# Fitting an antibody to beta-L-arabinobiosidase

A lysine projects from a strand of beta-L-arabinobiosidase (hypBA2) of Bifidobacterium longum subsp. longum, offering a binder both a positive charge and a hydrocarbon stem. Our antibody Fv starts out over this residue. All structures and binding effects here are computed predictions, not measurements.

Target sequence: TNVDSASKSTTNVAKDADVTGTTYAEKDTNYPAKNAVDGKTVMESFWGTKGSENKTDTLNIKFKDGKQKIDDIRLYFYQSSSSQTISGYAEPANYKLEYQKDDGTWAPIADQVRTPNYAGANYNRIQFTPVETTTIRVTFTPQAGMAVGVKEIEAYNT

Starting antibody: VH: QVQLVQSGAEVKKPGASVKVSCKAFGYTFTGYYLHWVRQAPGQGLEWVGWINPNSGDTNYAQKFQGRVTMTRDTSISTAYMELSRLRSDDTAVYYCARVRWGYDAFDIWGQGTMVTVSS VL: DIQMTQSPSSVSASVGDRVTIACRASQSISSYLNWYQQRPGKAPQLLIYAASSLQSGVPSRFSGSGSGTDFTLTINSLQPEDFATYYCQQSYYTPWTFGGGTKLEIK

Predicted starting complex, target first:
């Protein structure tokens, strides 16, 4: 009934989230962190890490509507190709998903089922045992010689 | 059953190369990164690197950069680690291990392959 | 590189004892800390992942705690099969690194 329906939603709770705390501030303003939460998966709307001197970079996503129950994250990577004008980007070698607990500490999202199991070139769906949180963060390890572009991150309760 | 089965022990002279194999059973080989970890006799564990069996992408510890090559053959669900220009301090048991996503822990280990480097 | 300092390097204990092993990271690793048991002549086996989560099939007398830089493995009521070497390992940044090990010996 309504209780069961209230625990499931088609609403992307990450859309327009506060991305303050993201570790890399794009020196070129063309690919800022807010592009990863603007609801667009188009080629030129992504957060880009090209020029970062960090070993890893973290995208921080504080939900605009406060604490949310989520069990489903979708990650869309930008991948440079011969048919695209923006070079030097590939899916990360690894990504780590964490949520913020009520006491302010961070925990890995456990029991993940990733589709695909590795970081896919474009679309990635990560399903997991539900967590309740105000904030998630994703830490990306780039492939050697490449930068990471995140077109969008979405979070759902399915 | 989920398991990783490695090739047998090797004895090599300094300056030679060794190639260790790791065959996966009971799970989708291309769906999980494989790591290589070594252990010198009586010593602790040392990370060598990883391979993504789907893409072939690799990442090596700096200590081994230029001497290690990790490859795979997806048609037979087998990963390989080749270490060149061997020296006596490369004597160790070499393990392959599967990473479980989310918390990035080694949940399945091969039985290990002893590589002995002696003149 | 993140250095993992494990203490003690060895401990003598009796069946039924409670043993605590410490692991310290040189910088924060969040909760990306794993514990392994290695019996002589065997490959390591996963005990604890994500600092405190018990791997399937591992007895409940094992527990892990900690976050950030300081972590602890506790074994309550030691059994004969628990005499082995224990390693902590961080999986936060490559290269992934292990503690130096703690050899648990029968007294």
């Amino acid at each position: 009934t309504n209780v069961d329906s209230a625990s499931k939603s088609t609403t992307n709770v990450a859309k327009d989230a506060d991305v303050t705390g993201t570790t890399y501030a794009e020196k070129d303003t063309n690919y800022p962190a807010k592009n990863a939460v603007d609801g667009k998966t188009v080629m030129e709307s992504f957060w880009g890490t090209k020029g970062s001197e960090n070993k890893t970079d973290t995208l921080n996503i504080k939900f605009k509507d406060g604490k949310q129950k989520i069990d489903d994250i979708r990650l869309y990577f930008y991948q440079s190709s011969s048919s695209q004008t923006i070079s030097g980007y590939a899916e990360p070698a690894n990504y780590k998903l964490e949520y913020q607990k009520d006491d302010g500490t961070w925990a890995p999202i456990a029991d993940q089922v990733r589709t695909p199991n590795y970081a896919g070139a474009n679309y990635n769906r990560i399903q997991f045992t539900p967590v309740e949180t105000t904030t998630i963060r994703v830490t990306f390890t780039p492939q050697a010689g490449m930068a990471v572009g995140v077109k969008e991150i979405e979070a759902y309760n399915t | 059953q989920v398991q990783l089965v490695q090739s047998g022990a090797e004895v090599k002279k300094p300056g030679a190369s060794v190639k260790v194999s790791c065959k996966a059973f009971g799970y989708t080989f291309t769906g999980y990164y494989l790591h290589w970890v070594r252990q010198a006799p009586g010593q602790g564990l040392e990370w060598v690197g990883w391979i993504n069996p789907n893409s072939g992408d690799t990442n090596y510890a700096q200590k081994f950069q230029g001497r290690v090559t990790m490859t795979r053959d997806t048609s037979i669900s087998t990963a390989y680690m080749e270490l060149s220009r061997l020296r006596s301090d490369d004597t160790a048991v070499y393990y392959c291990a599967r990473v479980r996503w989310g918390y990035d822990a080694f949940d399945i280990w091969g039985q290990g392959t002893m590589v002995t480097v002696s003149s | 590189d993140i250095q993992m300092t494990q203490s003690p390097s060895s401990v003598s204990a009796s069946v039924g004892d409670r043993v605590t092993i410490a692991c310290r990271a040189s910088q924060s690793i969040s909760s990306y800390l794993n514990w392994y048991q290695q019996r002589p002549g065997k490959a390591p086996q996963l005990l604890i992942y994500a600092a405190s989560s018990l791997q399937s099939g591992v007895p409940s007398r094992f527990s892990g705690s900690g976050s950030g830089t300081d972590f602890t493995l506790t074994i309550n009521s030691l059994q004969p099969e628990d005499f082995a070497t224990y390693y902590c390992q961080q999986s936060y940044y490559t290269p992934w690194t292990f503690g130096g090990g703690t050899k648990l010996e029968i007294k």

H: and L: mark the antibody's heavy and light chains, and residues without a prefix belong to the target. Numbering runs sequentially along each chain.

The lysine is K96. It forms a salt bridge with H:D104 and a hydrogen bond to the backbone of L:S91, while L:Y32 lies across K96, E98 and P108. Nearby, the heavy chain meets the loop carrying N117 and Y118. Each variant is built on, and compared with, the best so far: the working design.

## 1. What do H:Y32H and L:S28D do?

H:Y32 in CDR-H1 only grazes N117, and L:S28 in CDR-L1 has no lasting target contact.

Predicted binding is much weaker. The antibody has no reliable placement, so contacts cannot tell us whether the smaller ring or the added charge is responsible. Both mutations are dropped.

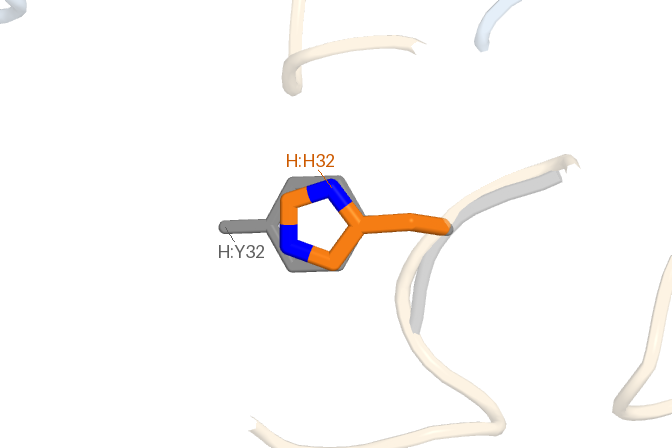
H:Y32H, old binder overlaid on the new pose, with the old side chain gray and the new orange; target residues, blue in these close-ups, are too distant to draw. Here and below, any dashes link polar atoms that lie close in one sampled model; some don't hold up in repeat predictions, and the text doesn't count them.

## 2. How does L:S31V fare?

L:S31 in CDR-L1 rests against P108.

The modelled interface deteriorates sharply, leaving no trustworthy pose, and serine stays. Valine might seem a natural partner for proline, but this spot may need a smaller side chain or a hydroxyl.

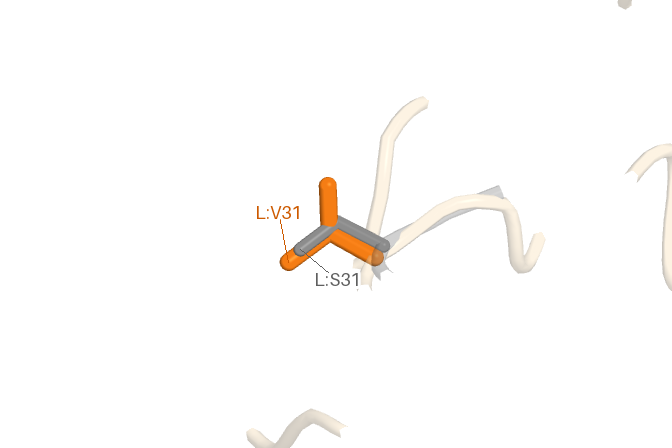
L:S31V, old binder overlaid on the new pose, with no target residue in drawing range.

## 3. What happens with H:Y32H and H:W101Y?

H:Y32 brushes N117. H:W101 in CDR-H3 lies against N94, R114, N117 and Y118, and hydrogen bonds to the N117 backbone.

This variant is expected to be a far weaker binder and is set aside. Its pose is uncertain, and the loss cannot be assigned to either ring change.

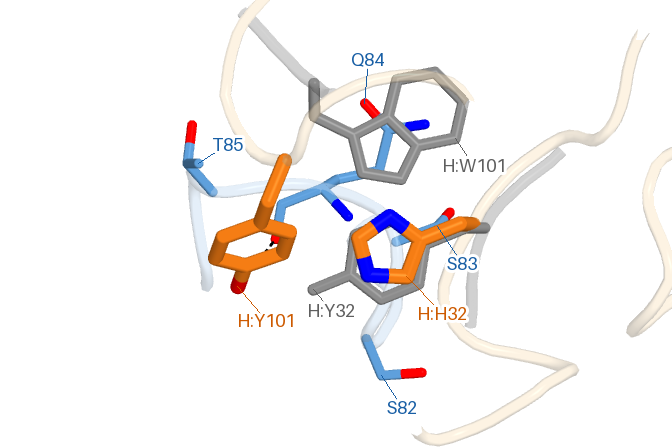
H:W101Y and H:Y32H with S82, S83, Q84 and T85, old binder overlaid on the new pose.

## 4. What does H:D57Y change?

H:D57 in CDR-H2 just reaches Q143.

The mutation is predicted to improve binding and enters the working design. Tyrosine settles against Q143, probably because its longer side chain spans the gap and offers the glutamine a flat surface.

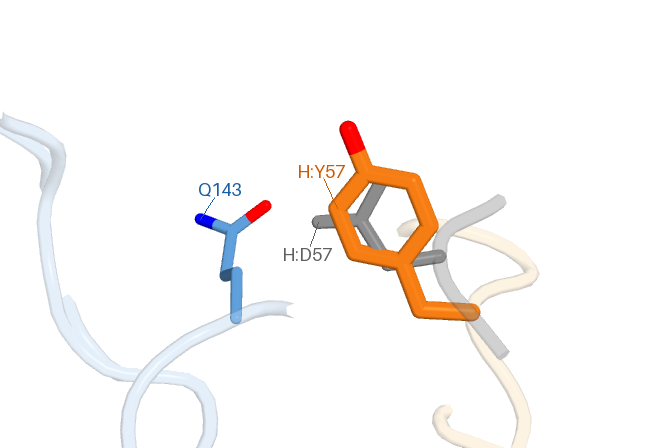
H:D57Y beside Q143.

## 5. How do H:Y32H, H:N54D and H:Y57D combine?

H:Y32 now has no steady partner. In CDR-H2, H:N54 leans on Y118 and H:Y57 on Q143.

Predicted binding is far weaker, so the working design stands. No dependable pose emerges. Losing those contacts while adding two negative charges to one loop could be costly, but the effects cannot be separated.

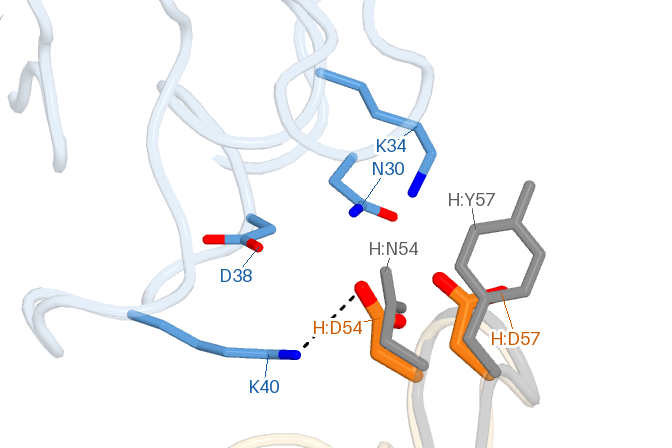
H:N54D and H:Y57D with N30, K34, D38 and K40, old binder overlaid on the new pose.

## 6. What about H:N54L, H:W101N and L:S30K?

H:N54 touches Y118, H:W101 covers R114 and N117, and L:S30 in CDR-L1 hydrogen bonds to E98.

The trio is predicted to impair binding severely and is discarded. The antibody's position is unresolved. Removing the ring at H:101 is one plausible cause, though either other mutation could contribute.

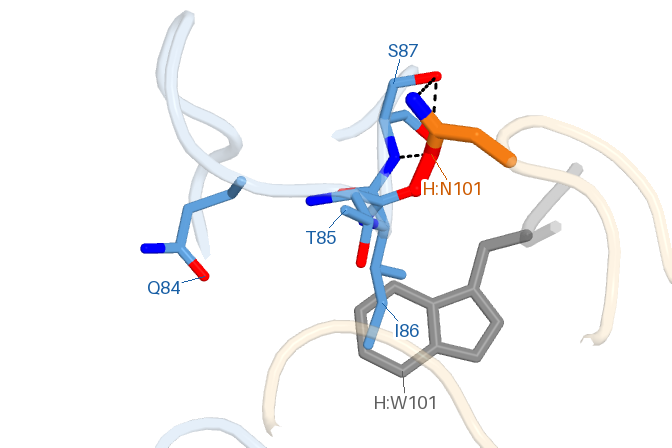
H:W101N with Q84, T85, I86 and S87, old binder overlaid on the new pose.

## 7. Where do H:Y32H, H:Y57D and L:S30N lead?

H:Y32 holds no target contact, H:Y57 lies on Q143, and L:S30 bonds to E98.

The modelled interface deteriorates greatly, and nothing is kept. Asparagine may fit beside E98 less neatly than serine, but without a credible pose that is a guess.

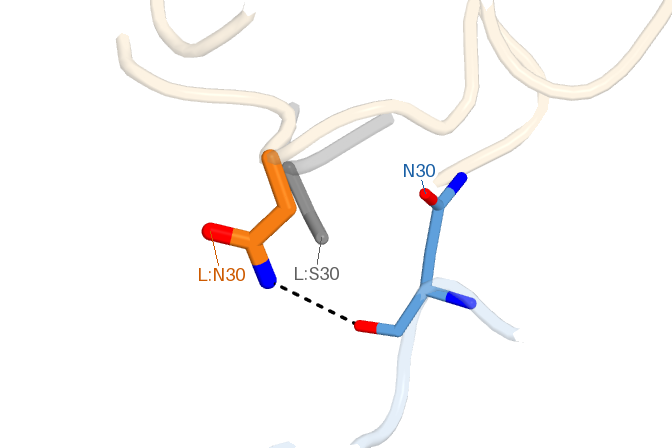
L:S30N with the target's N30, old binder overlaid on the new pose.

## 8. What comes of H:Y32H, H:Y57D and L:S53R?

The same heavy-chain pair, which replaces the ring against Q143, now accompanies a mutation in CDR-L2, where L:S53 has no regular partner.

This is expected to be a much weaker binder, and the working design is unchanged. The pose is too uncertain for contacts to explain why.

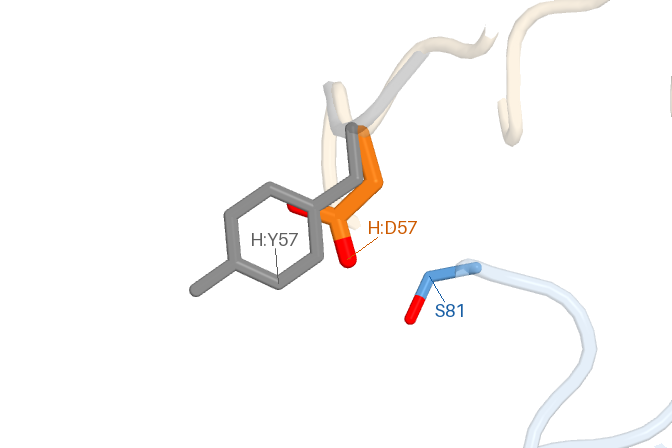
H:Y57D with S81, old binder overlaid on the new pose.

## 9. How do H:Y32H, H:Y57D and L:Y92W fare?

The heavy-chain pair again replaces the unengaged H:Y32 and the ring against Q143. In CDR-L3, L:Y92 hydrogen bonds to R137.

The modelled interface improves, and all three mutations are carried forward. L:W92 trades the R137 bond for packing across K96, E98 and T139, while its neighbour L:Y93 gains K55 and T56. Neither new heavy-chain residue makes steady contact, so the broad tryptophan ring, well suited to covering lysine and glutamate stems, is the likeliest contributor. Evidently the heavy-chain pair can be tolerated in some combinations.

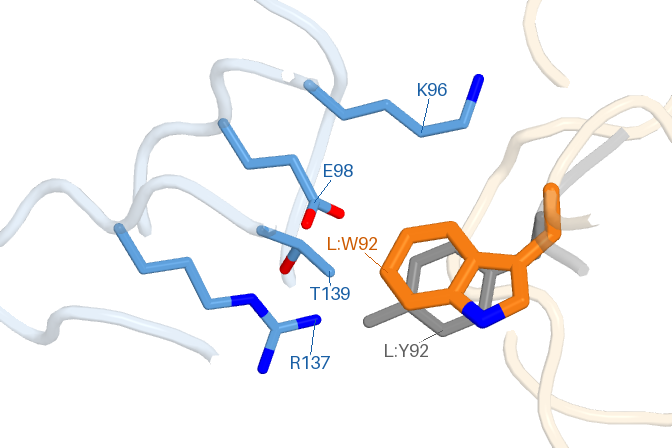
L:Y92W with K96, E98, R137 and T139.

## 10. What do L:Q27E and L:W92Y do?

L:Q27 in CDR-L1 makes no lasting contact, while L:W92 spans K96, E98 and T139.

Predicted binding is probably weaker, so neither mutation is kept. L:E27 forms a salt bridge with K55, but L:Y92 rests on K96 alone. An exposed charge pair may not repay the lost packing.

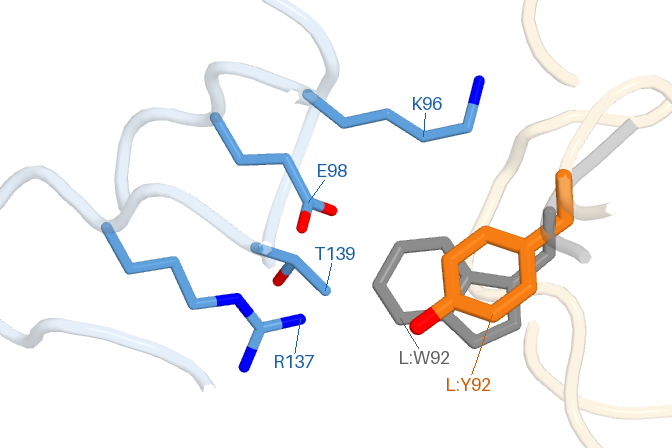
L:W92Y with K96, E98, R137 and T139.

## 11. What follows from H:D57N, H:W101Y and H:G102A?

H:D57 lacks a steady partner. In CDR-H3, H:W101 sits on R114 and N117, and H:G102 skims P108, I109 and Q112.

The set is predicted to improve binding and joins the working design. H:N57 hydrogen bonds to Q143, H:Y101 keeps N117, and H:A102 nestles against Q112. New hydrogen bonds link the H:T30 backbone to Y118 and H:Y103 to the I109 backbone. In exchange, H:R100 loses its salt bridge with D111, H:Y103 leaves A110, and L:S31 loses its bond to the W106 backbone.

A neutral amide may suit Q143, and alanine may fill space while stiffening the loop, but no single mutation can take the credit.

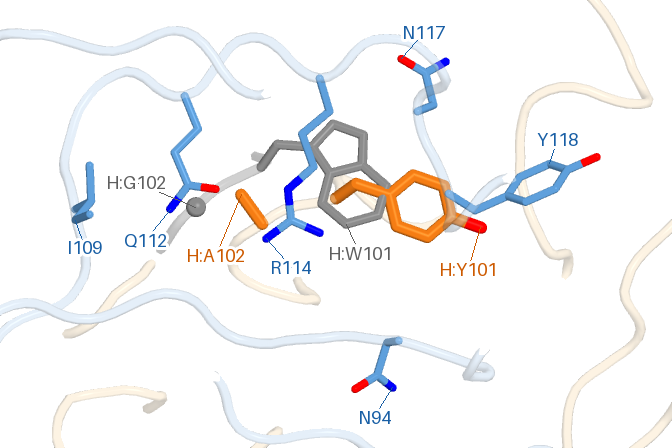
H:W101Y and H:G102A with N94, I109, Q112, R114, N117 and Y118.

## 12. What happens with H:V99I and L:T94Y?

Neither H:V99 in CDR-H3 nor L:T94 in CDR-L3 consistently meets the target.

The variant is expected to be a stronger binder, and both mutations stay. L:Y94 hydrogen bonds to the target's N94 and lies against T141, whereas H:I99 remains unengaged. Tyrosine's reach seems the likelier explanation, although isoleucine could help by supporting its loop.

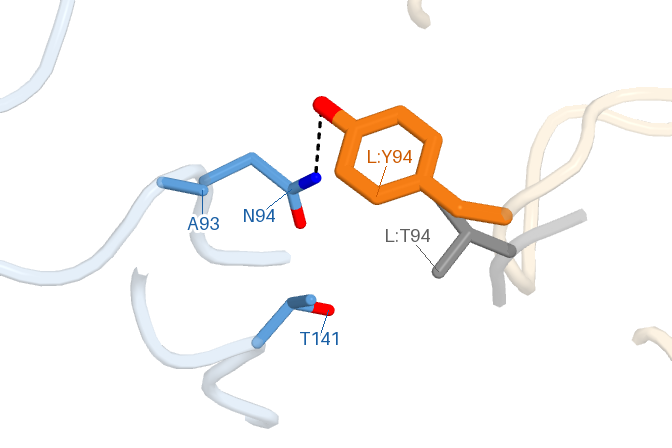
L:T94Y with A93, N94 and T141.

## 13. What does L:Q27E do alone?

L:Q27 still has no stable partner.

Predicted binding is about the same, so glutamine remains. This time glutamate makes no steady contact, even with K55. Elsewhere, H:Y103 gains A110 and H:D104 bonds to N94, while L:Y93 loses T56 and L:Y94 its bond to N94. The result suggests that L:W92Y caused the probable decline in variant 10, though the background has since changed.

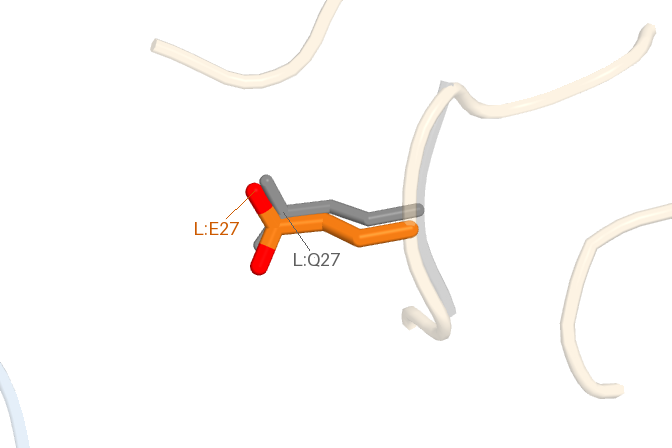
L:Q27E, with no target residue in drawing range.

## 14. How does H:Y33L fare?

H:Y33 in CDR-H1 lies against Y118.

The modelled interface deteriorates, and tyrosine is retained. Leucine still touches Y118, and H:D104 gains a bond to N94. However, the hydrogen bonds from H:N57 to Q143 and L:Y94 to N94 disappear, as does the contact between L:Y93 and T56. A flat ring may seat the surrounding loops in a way that branched leucine cannot.

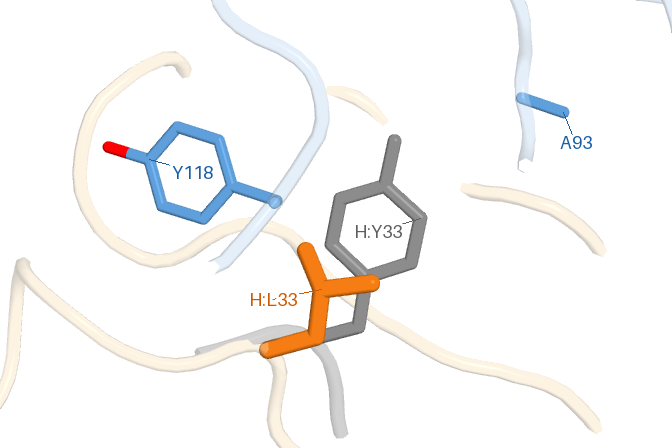
H:Y33L with A93 and Y118.

## 15. What does L:W96Y change?

L:W96 in CDR-L3 has no persistent target contact.

Predicted binding holds roughly level, and the mutation is not adopted. Tyrosine only grazes N94 and K96. Hydrogen bonds appear from H:Y33 to the A93 backbone, H:N54 to Y118 and H:Y101 to the Q112 backbone. Those from H:H32 to N117 and H:Y103 to the Q112 backbone vanish, and H:Y101 leaves Y118. These exchanges may simply cancel.

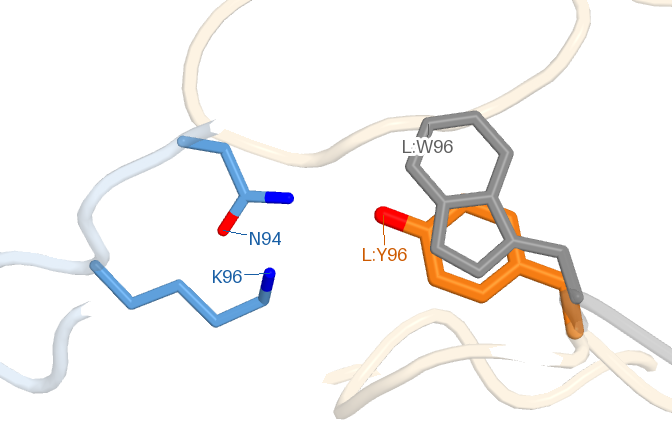
L:W96Y with the target's N94 and K96.

## 16. How do H:Y33F and H:Y101H combine?

Both tyrosines touch Y118, and H:Y101 also meets N117.

The variant is expected to bind about as well, so the working design stands. Both new rings preserve those contacts, and the H:H101 backbone bonds to R114. H:N54 gains a bond to Y118, H:A102 reaches R114 and H:Y103 reaches A110, while L:Y93 loses T56. Ring packing appears to matter more here than either hydroxyl.

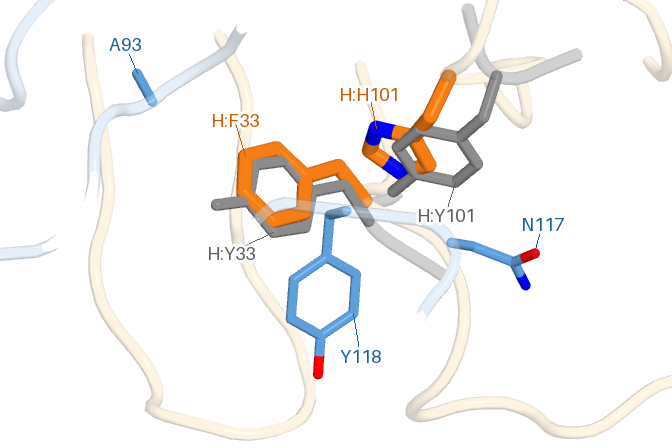
H:Y101H and H:Y33F with A93, N117 and Y118.

## 17. What about H:G31S and H:Y33F?

In CDR-H1, the H:G31 backbone hydrogen bonds to N117, and H:Y33 rests on Y118.

Predicted binding is essentially unchanged, and neither mutation is kept. Serine preserves the backbone bond and phenylalanine the packing, although H:H32 loses its bond to N117. Set beside the leucine result, this again points to an aromatic preference at H:33.

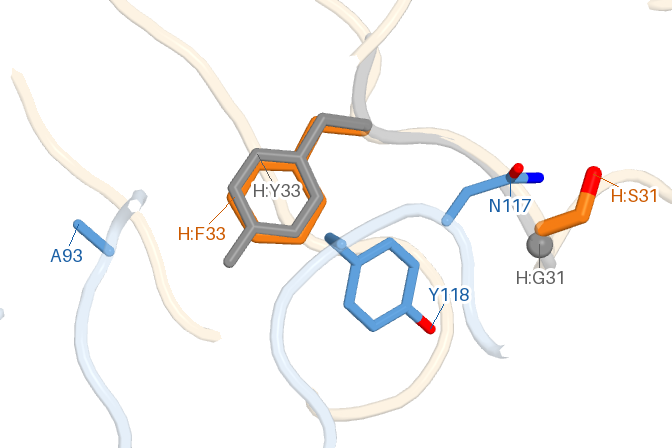
H:Y33F and H:G31S with A93, N117 and Y118.

## What this target wants from a binder

The best design is variant 12, with far stronger predicted binding than the start and a confidently modelled interface. It carries H:Y32H, H:D57N, H:V99I, H:W101Y, H:G102A, L:Y92W and L:T94Y.

Final antibody: VH: QVQLVQSGAEVKKPGASVKVSCKAFGYTFTGHYLHWVRQAPGQGLEWVGWINPNSGNTNYAQKFQGRVTMTRDTSISTAYMELSRLRSDDTAVYYCARIRYAYDAFDIWGQGTMVTVSS VL: DIQMTQSPSSVSASVGDRVTIACRASQSISSYLNWYQQRPGKAPQLLIYAASSLQSGVPSRFSGSGSGTDFTLTINSLQPEDFATYYCQQSWYYPWTFGGGTKLEIK

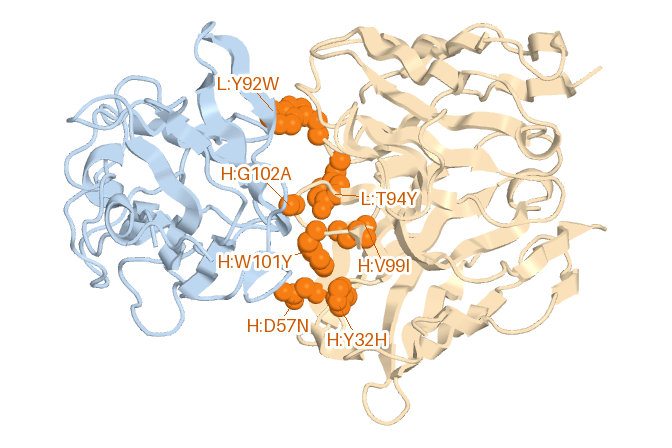
The whole final complex, target pale blue and binder pale orange, with side chains that differ from the start as orange spheres.

The predictions favor meeting K96 with a negative charge at H:D104 and covering K96 and E98 with broad rings, L:Y32 and L:W92. Small serines at L:30 and L:31 suit E98 and P108. L:Y93 extends the interface to K55 and T56, and L:Y94 to N94 and T141.

Against N117 and Y118, they favor rings at H:33 and H:101, supported by hydrogen bonds from CDR-H1. A compact H:A102 fits Q112, while H:Y103 covers P108 and bonds to the neighbouring target backbone. At H:57, a side chain that engages Q143, such as asparagine or tyrosine, looks useful but not essential.

They argue against valine at L:31, leucine at H:33 and probably a return to tyrosine at L:92. Replacing L:S30, H:N54 or the ring at H:101 with the non-aromatic residues tried also looks risky, though that evidence comes only from combined mutations. Adding charges at the light chain's edge brings no predicted gain in any variant tried.